Interviewer: The target is the NTF2-related export protein-like from Teleopsis dalmanni.

Target sequence: MDPALKEQMSHQIADSFTKSYYGAMDKSREKVIDFYMDGFMIDWNEEYFRERETAQDFLLHKTPESEHEITSIMPVVKTTEKVKGITSMSVNAMGNVHYKGLGVKVFYQDFHLVKMGNDWKIYSTILRD

Starting nanobody, numbered sequentially like the target: QVQLVESGGGLVQAEGSLRLSCLVSGDTIEYRAVGWYRQAPGKQREFVARIRLTGTIEYADSVRGRFTISKDNSKKTLYLQMGSLQPEDTAVYYCRLRGFNSYWGQGTQVTVSS

Structure prediction before any mutation:
């Protein structure tokens, strides 16, 4: 594949994914868990969630309402030969998050995404805010 | 800037009690993991008690049943009620808040005499 085309496709995927993910975080928090594949891991400020029910409860009830402003996205597409052609990529997002009642925090978030059919699902993520 | 200030340490006789406080400024404690750690002379800093983001409270085995961690979100204050104190509890006690970074207070000395 042409390297320039591969890079363009990576940016399109990262832009689409982060827009959808943070849109859900800000406006449809109950749907955020659907971005996660089975066997996922969330590292939220060194608090770890690996089970869907616990992660859903945390996202819904243990984090405040948010409005994200993304200022930087860094995509990398990876193909892992060791796992029989599974396509993965890393996406780094950075910016500002406004938490209701708490003000604005700087955040960064790394996503390790795996392609599952026509969808990109989160295998793991690291958030610092 | 996030700041944590411990208070309430001092000298106490064995079997006595103390209450430590940690005032947090520059962030919240409602949506942050918070806890207490201690460091005795010549030893590594060790975990004492924490309140997880889920609300779960955990204690080190050495203090379970004697210490109680609590917090007041509106006052941004973390507490450690220490009872049945023993000389082995002598240490500098630190509070910790986990956000973008791990934030620590300067510590408060607890000395338990026999």
């Amino acid at each position: 594949m042409d390297p320039a085309l591969k890079e363009q496709m990576s940016h399109q995927i990262a832009d689409s994914f982060t827009k959808s993910y943070y849109g859900a975080m800000d406006k449809s928090r109950e749907k955020v868990i659907d971005f996660y594949m089975d066997g996922f891991m969330i590292d939220w400020n060194e608090e770890y969630f690996r089970e869907r029910e616990t992660a859903q409860d945390f996202l819904l009830h243990k984090t405040p309402e948010s409005e994200h402003e993304i200022t930087s996205i860094m995509p990398v597409v990876k193909t892992t030969e060791k796992v029989k052609g599974i396509t993965s990529m890393s996406v780094n997002a950075m910016g500002n998050v406004h938490y209701k009642g708490l003000g604005v925090k700087v955040f960064y978030q790394d996503f390790h995404l795996v392609k599952m059919g026509n969808d990109w699902k989160i295998y793991s993520t690291i958030l610092r805010d | 800037q996030v700041q944590l200030v411990e208070s309430g340490g001092g000298l106490v006789q064995a079997e006595g009690s103390l209450r430590l406080s940690c005032l947090v400024s520059g962030d919240t404690i409602e949506y942050r993991a918070v806890g207490w750690y201690r460091q005795a002379p010549g030893k590594q800093r060790e975990f004492v008690a924490r309140i997880r983001l889920t609300g779960t409270i955990e204690y080190a085995d050495s203090v379970r049943g004697r210490f109680t961690i609590s917090k007041d979100n509106s006052k941004k204050t973390l507490y450690l009620q220490m009872g049945s104190l023993q000389p082995e509890d002598t240490a500098v006690y630190y509070c910790r808040l986990r956000g973008f970074n791990s934030y620590w207070g300067q510590g408060t000395q607890v000395t338990v005499s026999s």

Designer: All structures and binding effects here are predicted by computation, not measured in a laboratory.

Interviewer: The first trial changes the binder's Tyr31 to Gln and Thr54 to Ile. In CDR1, Tyr31 rests against the target's Lys62, Thr63, Pro64 and Leu102; in CDR2, Thr54 meets its Phe49. Would these mutations improve the binder?

Designer: Probably not; it looks far worse, with no reliable predicted pose. Glutamine may be a poor substitute for a broad aromatic ring, though either mutation could be responsible.

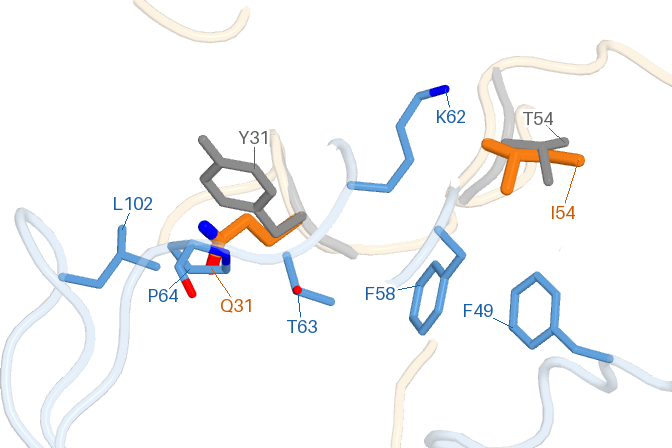
Tyr31 to Gln and Thr54 to Ile, overlaid on the earlier pose near Phe49, Pro64 and Leu102, with old side chains gray, new ones orange and target residues blue. In every panel, a dashed line is a polar contact in that particular model; only those that persist from model to model count as bonds in the text.

Interviewer: Next come Asp27 to Ile and Phe100 to Arg. Asp27 forms a salt bridge with the target's Lys105, while Phe100, in CDR3, lies against its Tyr108, Arg128 and Asp129. Is binding enhanced?

Designer: No, predicted binding is greatly diminished, and the placement becomes uncertain. Isoleucine cannot pair with lysine's charge, and the new arginine might be repelled by the target's Arg128.

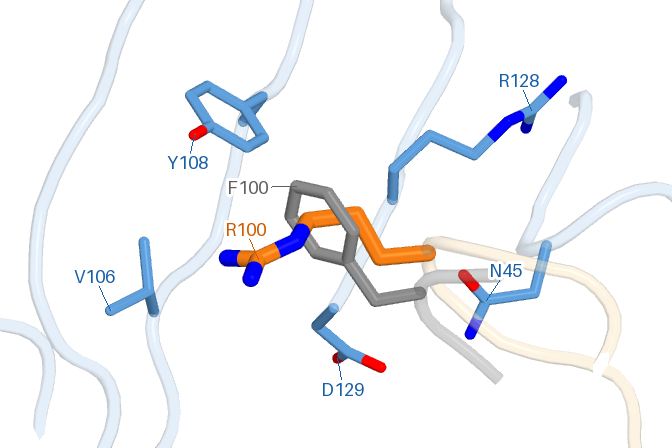
Phe100 to Arg, with the target's Tyr108, Arg128 and Asp129.

Interviewer: Consider Asp27 to Trp, Arg32 to His and Leu53 to Glu. Asp27 pairs with the target's Lys105. Arg32, also near Lys105, holds Asp129 by a salt bridge and a backbone hydrogen bond. Leu53 touches the target's Trp44, Glu47 and Phe58. Tighter or looser?

Designer: Much looser, the prediction says, with no dependable pose. Two salt bridges are probably forfeited, and an acid would sit beside the target's acidic Glu47.

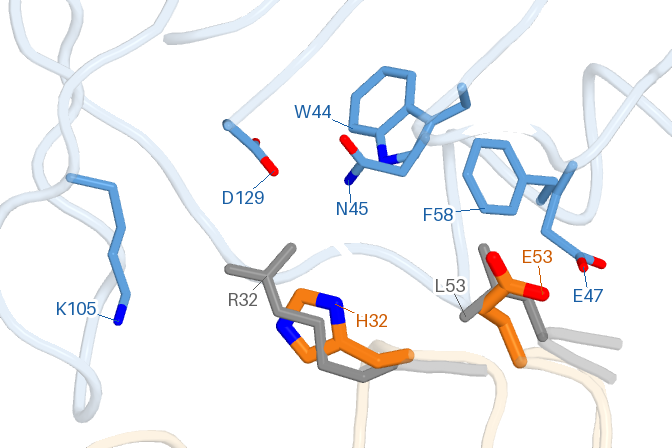
Leu53 to Glu and Arg32 to His, overlaid on the earlier pose near the target's Glu47 and Asp129.

Interviewer: Do Ala33 to Lys and Arg52 to Thr reduce affinity? Ala33 touches the target's Glu47, and Arg52 makes a salt bridge with it.

Designer: No, predicted affinity increases, and this becomes the working design. Lys33 lies along the target's Glu46 and hydrogen-bonds to its backbone, while Thr52 touches Glu47 without a charge pair. Lysine's reach into this acidic patch may outweigh the lost bridge.

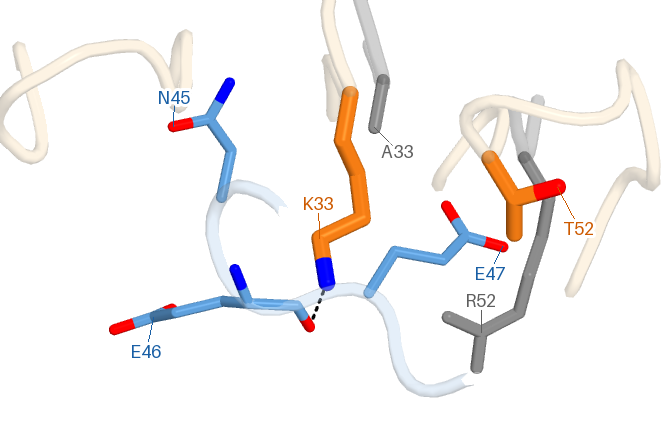
Ala33 to Lys and Arg52 to Thr, beside the target's Glu46 and Glu47.

Interviewer: Suppose it also carries Tyr31 to Lys, Leu53 to Arg and Gly99 to Met. Tyr31 covers the target's Lys62, Pro64 and Leu102. Leu53 contacts Trp44, Glu47 and Phe58, its backbone hydrogen-bonding to Glu47. Gly99 only grazes the target's Asn45, Arg128 and Asp129. Would binding strengthen?

Designer: No, it is expected to weaken sharply, and no convincing pose emerges. Two charges would land on partly nonpolar surfaces, and methionine may not fit where glycine does.

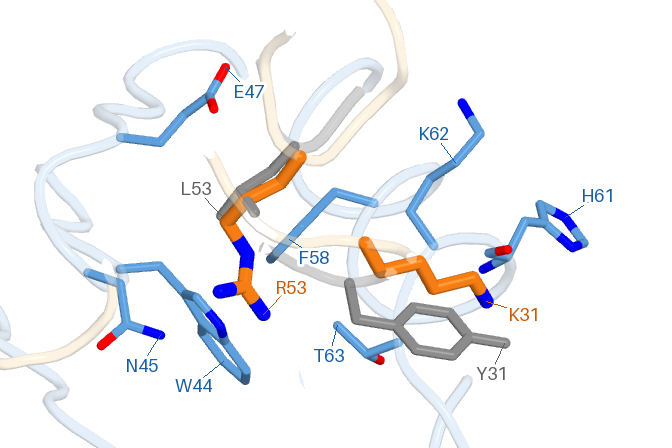
Leu53 to Arg and Tyr31 to Lys, overlaid on the earlier pose near the target's Trp44, Phe58 and Lys62.

Interviewer: Would Leu53 to Ala, Thr56 to Ile and Ser102 to Ala make a better binder? Leu53 has those same contacts, while Thr56 in CDR2 and Ser102 in CDR3 have no lasting ones.

Designer: Probably, yes, and all three carry forward. Ala53 keeps the packing and hydrogen bond with the target's Glu47 but gives up Trp44 and Phe58. Ile56 and Ala102 still make no consistent contact. A smaller residue might let CDR2 settle, but the contacts don't explain the gain.

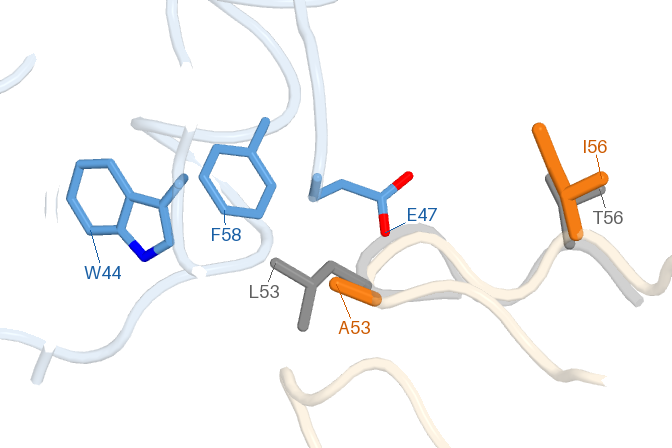
Leu53 to Ala and Thr56 to Ile, with the target's Trp44, Glu47 and Phe58.

Interviewer: Now Tyr31 to Met and Gly99 to Arg. Tyr31 lies on the target's Lys62, Thr63, Pro64 and Leu102, and Gly99 skims Asn45, Arg128 and Asp129. Does this enhance binding?

Designer: No, modelled binding falls steeply, leaving the pose in doubt. Methionine is nonpolar but lacks tyrosine's flat face, and arginine could crowd the CDR3 loop.

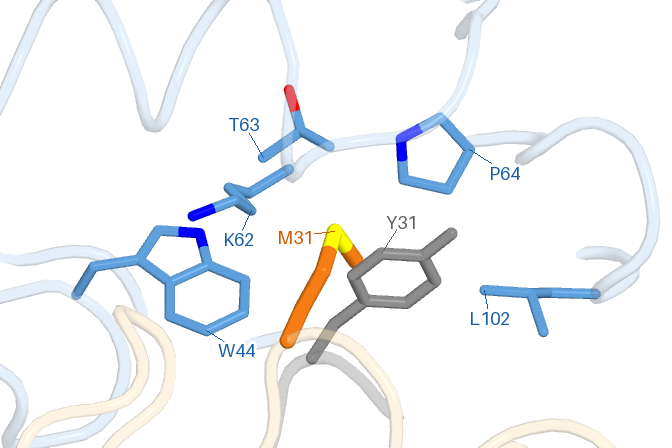
Tyr31 to Met, near the target's Lys62, Pro64 and Leu102.

Interviewer: Take Tyr31 to Lys, Arg32 to His and Phe100 to His. Tyr31 has the same partners, and Arg32 grips the target's Asp129. Phe100 now spans the target's Val106, Phe107, Tyr108, Arg128 and Asp129, with a backbone-to-backbone hydrogen bond to Asp129. Is this tighter or looser than the working design?

Designer: Far looser in the prediction, which cannot place it reliably. Histidine is usually neutral, so it probably replaces neither arginine's charge nor phenylalanine's oily surface, and the tyrosine goes too.

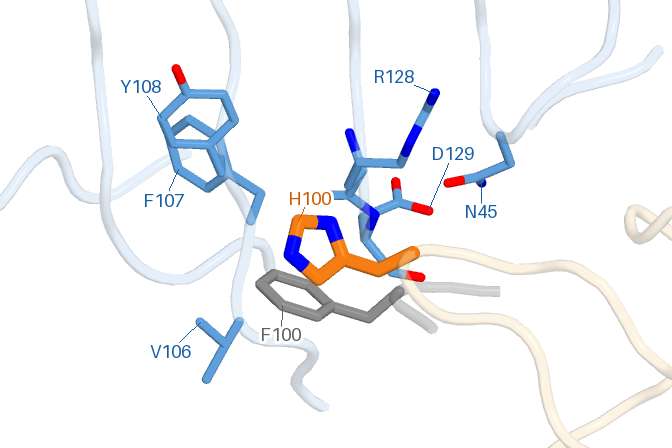
Phe100 to His, overlaid on the earlier pose near the target's Val106, Phe107 and Tyr108.

Interviewer: What about Asp27 to Glu and Thr52 to Arg? Asp27 bridges to the target's Lys105, and Thr52 leans on its Glu47. Does affinity drop?

Designer: No, computed affinity rises, making this the working design. Glu27 keeps the Lys105 bridge, the restored Arg52 pairs with Glu47, and the binder's Lys33 gains a bridge to Glu46. Matching both target acids plausibly helps, though glutamate's longer reach may contribute. It also suggests that removing Arg52 was not what helped earlier.

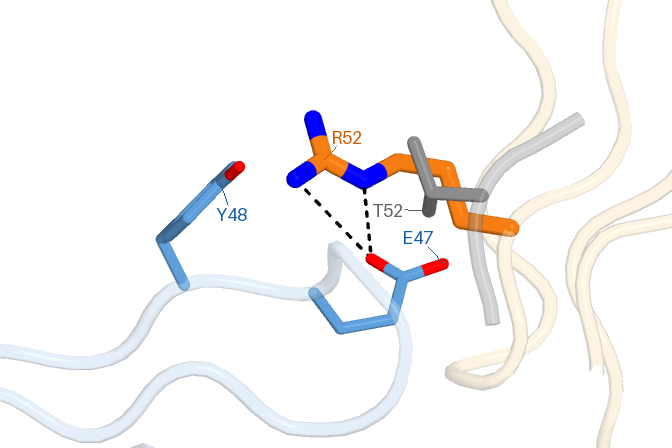
Thr52 to Arg, beside the target's Glu47 and Tyr48.

Interviewer: With Glu27 to Leu and Phe100 to Tyr, would binding get stronger? Glu27 pairs with the target's Lys105, and Phe100 contacts Val106 through Tyr108, Arg128 and Asp129.

Designer: No, it is predicted to weaken. Leu27 touches Lys105 without a salt bridge. Tyr100 keeps Val106 through Tyr108 but loses Arg128 and Asp129, including the backbone hydrogen bond. The added hydroxyl may shift the ring, although the missing charge pair could matter as much.

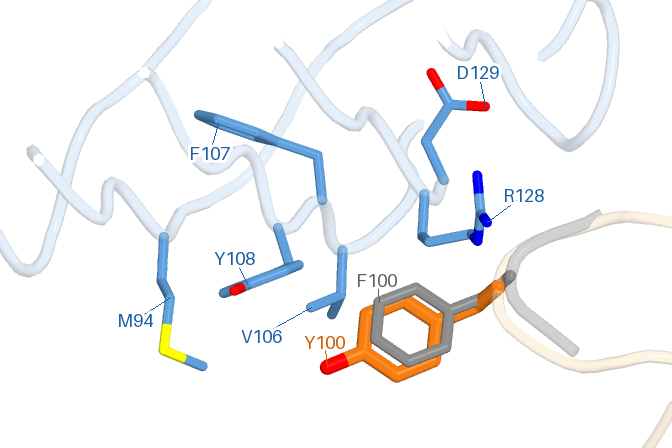
Phe100 to Tyr, among the target's Val106, Tyr108, Arg128 and Asp129.

Interviewer: Then there are Lys33 to Arg and Arg98 to Trp. Both original residues bridge to the target's Glu46. Lys33 also bonds to its backbone and touches Glu47, while Arg98, in CDR3, lies against Asn45 and the like-charged Arg128. Would this be an improvement?

Designer: Probably not; it looks much worse. Arg33 keeps the backbone bond but moves its salt bridge to Glu47, and Trp98 merely rests on Glu46. The binder's Tyr31 also loses Leu102, and its Phe100 loses Tyr108. Stripping two charge partners from Glu46 seems costly, and the bulkier residues may displace the loops.

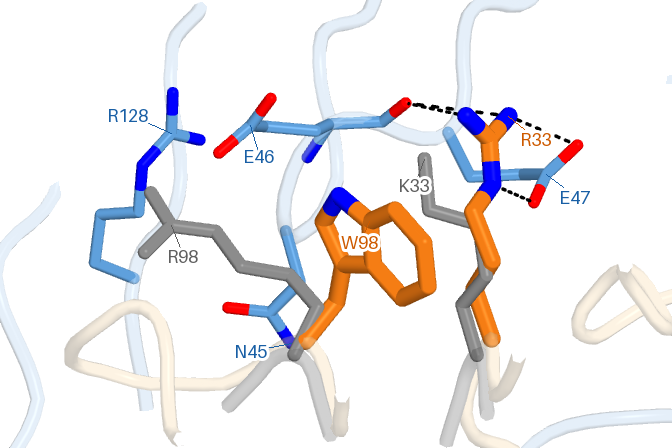
Arg98 to Trp and Lys33 to Arg, with the target's Glu46, Glu47 and Arg128.

Interviewer: Is binding enhanced by Tyr31 to Arg with Arg98 to Met? Tyr31 sits on the target's Lys62, Pro64 and Leu102, and Arg98 has those contacts around Glu46.

Designer: No, it is predicted to be severely diminished, without a trustworthy pose. Methionine offers Glu46 no charge, and arginine at 31 may suit that partly nonpolar site poorly.

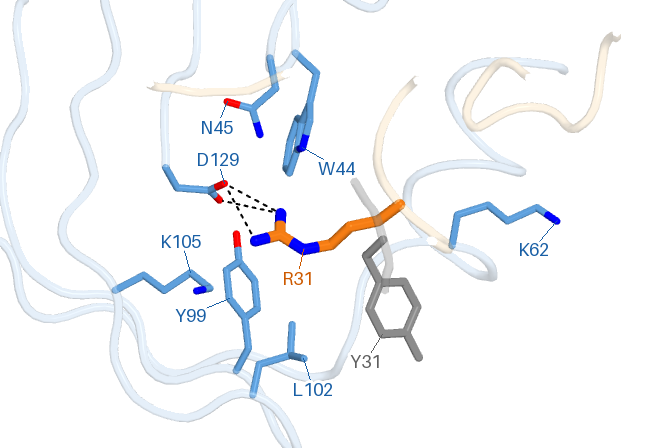
Tyr31 to Arg, near the target's Lys62, Leu102 and Lys105.

Interviewer: Another trial combines Glu27 to Met, Lys33 to Glu and Arg52 to Val. The original residues pair with the target's Lys105, Glu46 and Glu47, respectively. Tighter or looser?

Designer: The modelled binding is much looser and the pose unresolved. All three charge pairs would disappear, and Glu33 probably repels the target's acids.

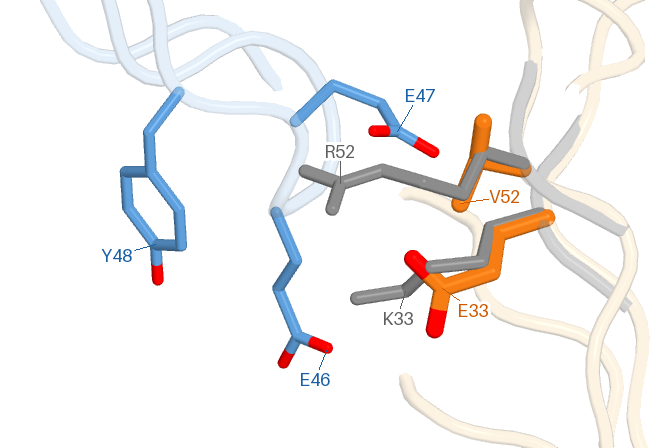
Lys33 to Glu and Arg52 to Val, overlaid on the earlier pose near the target's Glu46 and Glu47.

Interviewer: Do Arg52 to Leu, Arg98 to Pro and Phe100 to Asp lower affinity? The arginines bridge to the target's Glu47 and Glu46, and Phe100 covers the surface around its Tyr108.

Designer: Yes, predicted affinity drops heavily. Leu52 hardly reaches Glu47, Pro98 only packs against Glu46, and Asp100 just brushes Tyr108 and Arg128. The binder's Lys33 shifts its packing from Glu47 to Glu46, and Ala53 stops packing on Glu47. Thr54 gains hydrogen bonds to Glu47, apparently too little to replace two salt bridges and an aromatic ring.

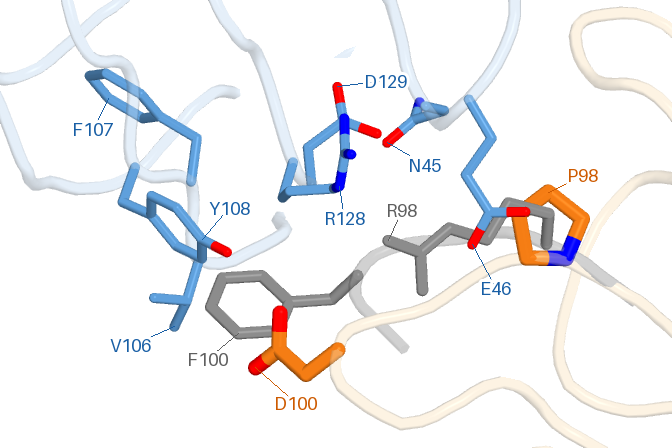
Phe100 to Asp and Arg98 to Pro, with the target's Glu46, Tyr108 and Arg128.

Interviewer: If the binder carries Arg52 to Phe and Phe100 to Gly, giving up those same residues facing the target's Glu47 and Tyr108, does binding strengthen?

Designer: No, it is expected to weaken greatly, with no settled pose. Phenylalanine cannot balance Glu47's charge, and glycine would leave the surface under Phe100 uncovered.

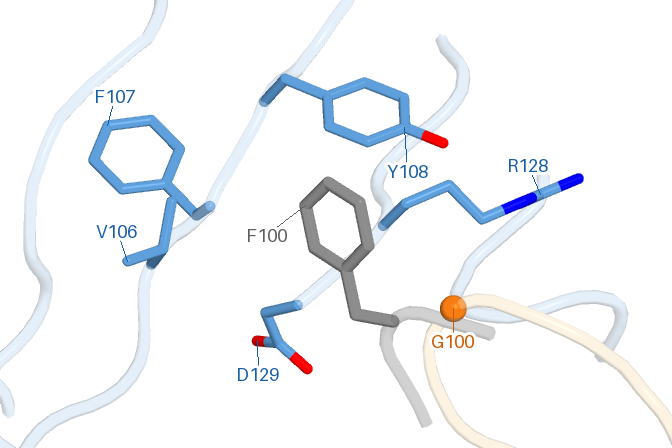
Phe100 to Gly, near the target's Val106, Phe107 and Tyr108.

Interviewer: Which design comes out best?

Designer: The one carrying Asp27 to Glu, Ala33 to Lys, Leu53 to Ala, Thr56 to Ile and Ser102 to Ala. It is predicted to bind far better than the start, with a confidently modelled interface.

Its sequence is: QVQLVESGGGLVQAEGSLRLSCLVSGETIEYRKVGWYRQAPGKQREFVARIRATGIIEYADSVRGRFTISKDNSKKTLYLQMGSLQPEDTAVYYCRLRGFNAYWGQGTQVTVSS

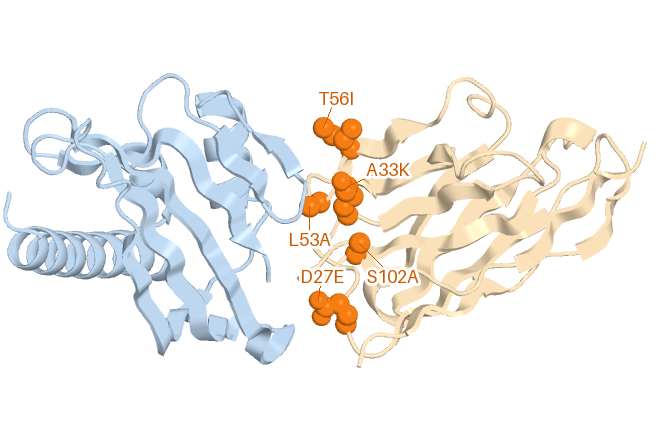
The final complex, with the target pale blue, the binder pale orange and side chains that differ from the start as orange spheres.

Interviewer: What does this target want from a binder?

Designer: The predictions favor complementary charges: Lys33, Arg96 and Arg98 around the target's Glu46, Arg52 at its Glu47, Arg32 at its Asp129, and an acid at binder position 27 facing its Lys105.

They also favor two aromatic rings: Tyr31 across the target's Lys62, Pro64 and Leu102, and Phe100 along its Val106 to Tyr108 strand. Every variant replacing either fares worse. The binder's Thr28 and Thr54 add packing, against the target's Leu102 and its Phe49 and Phe58, respectively, and a small residue suffices at 53.

The predictions argue against acids facing Glu46 and Glu47, charges at 53, bulk at 99, and trading salt bridges for nonpolar contact. Because mutations always come in groups here, each single-position preference remains an inference.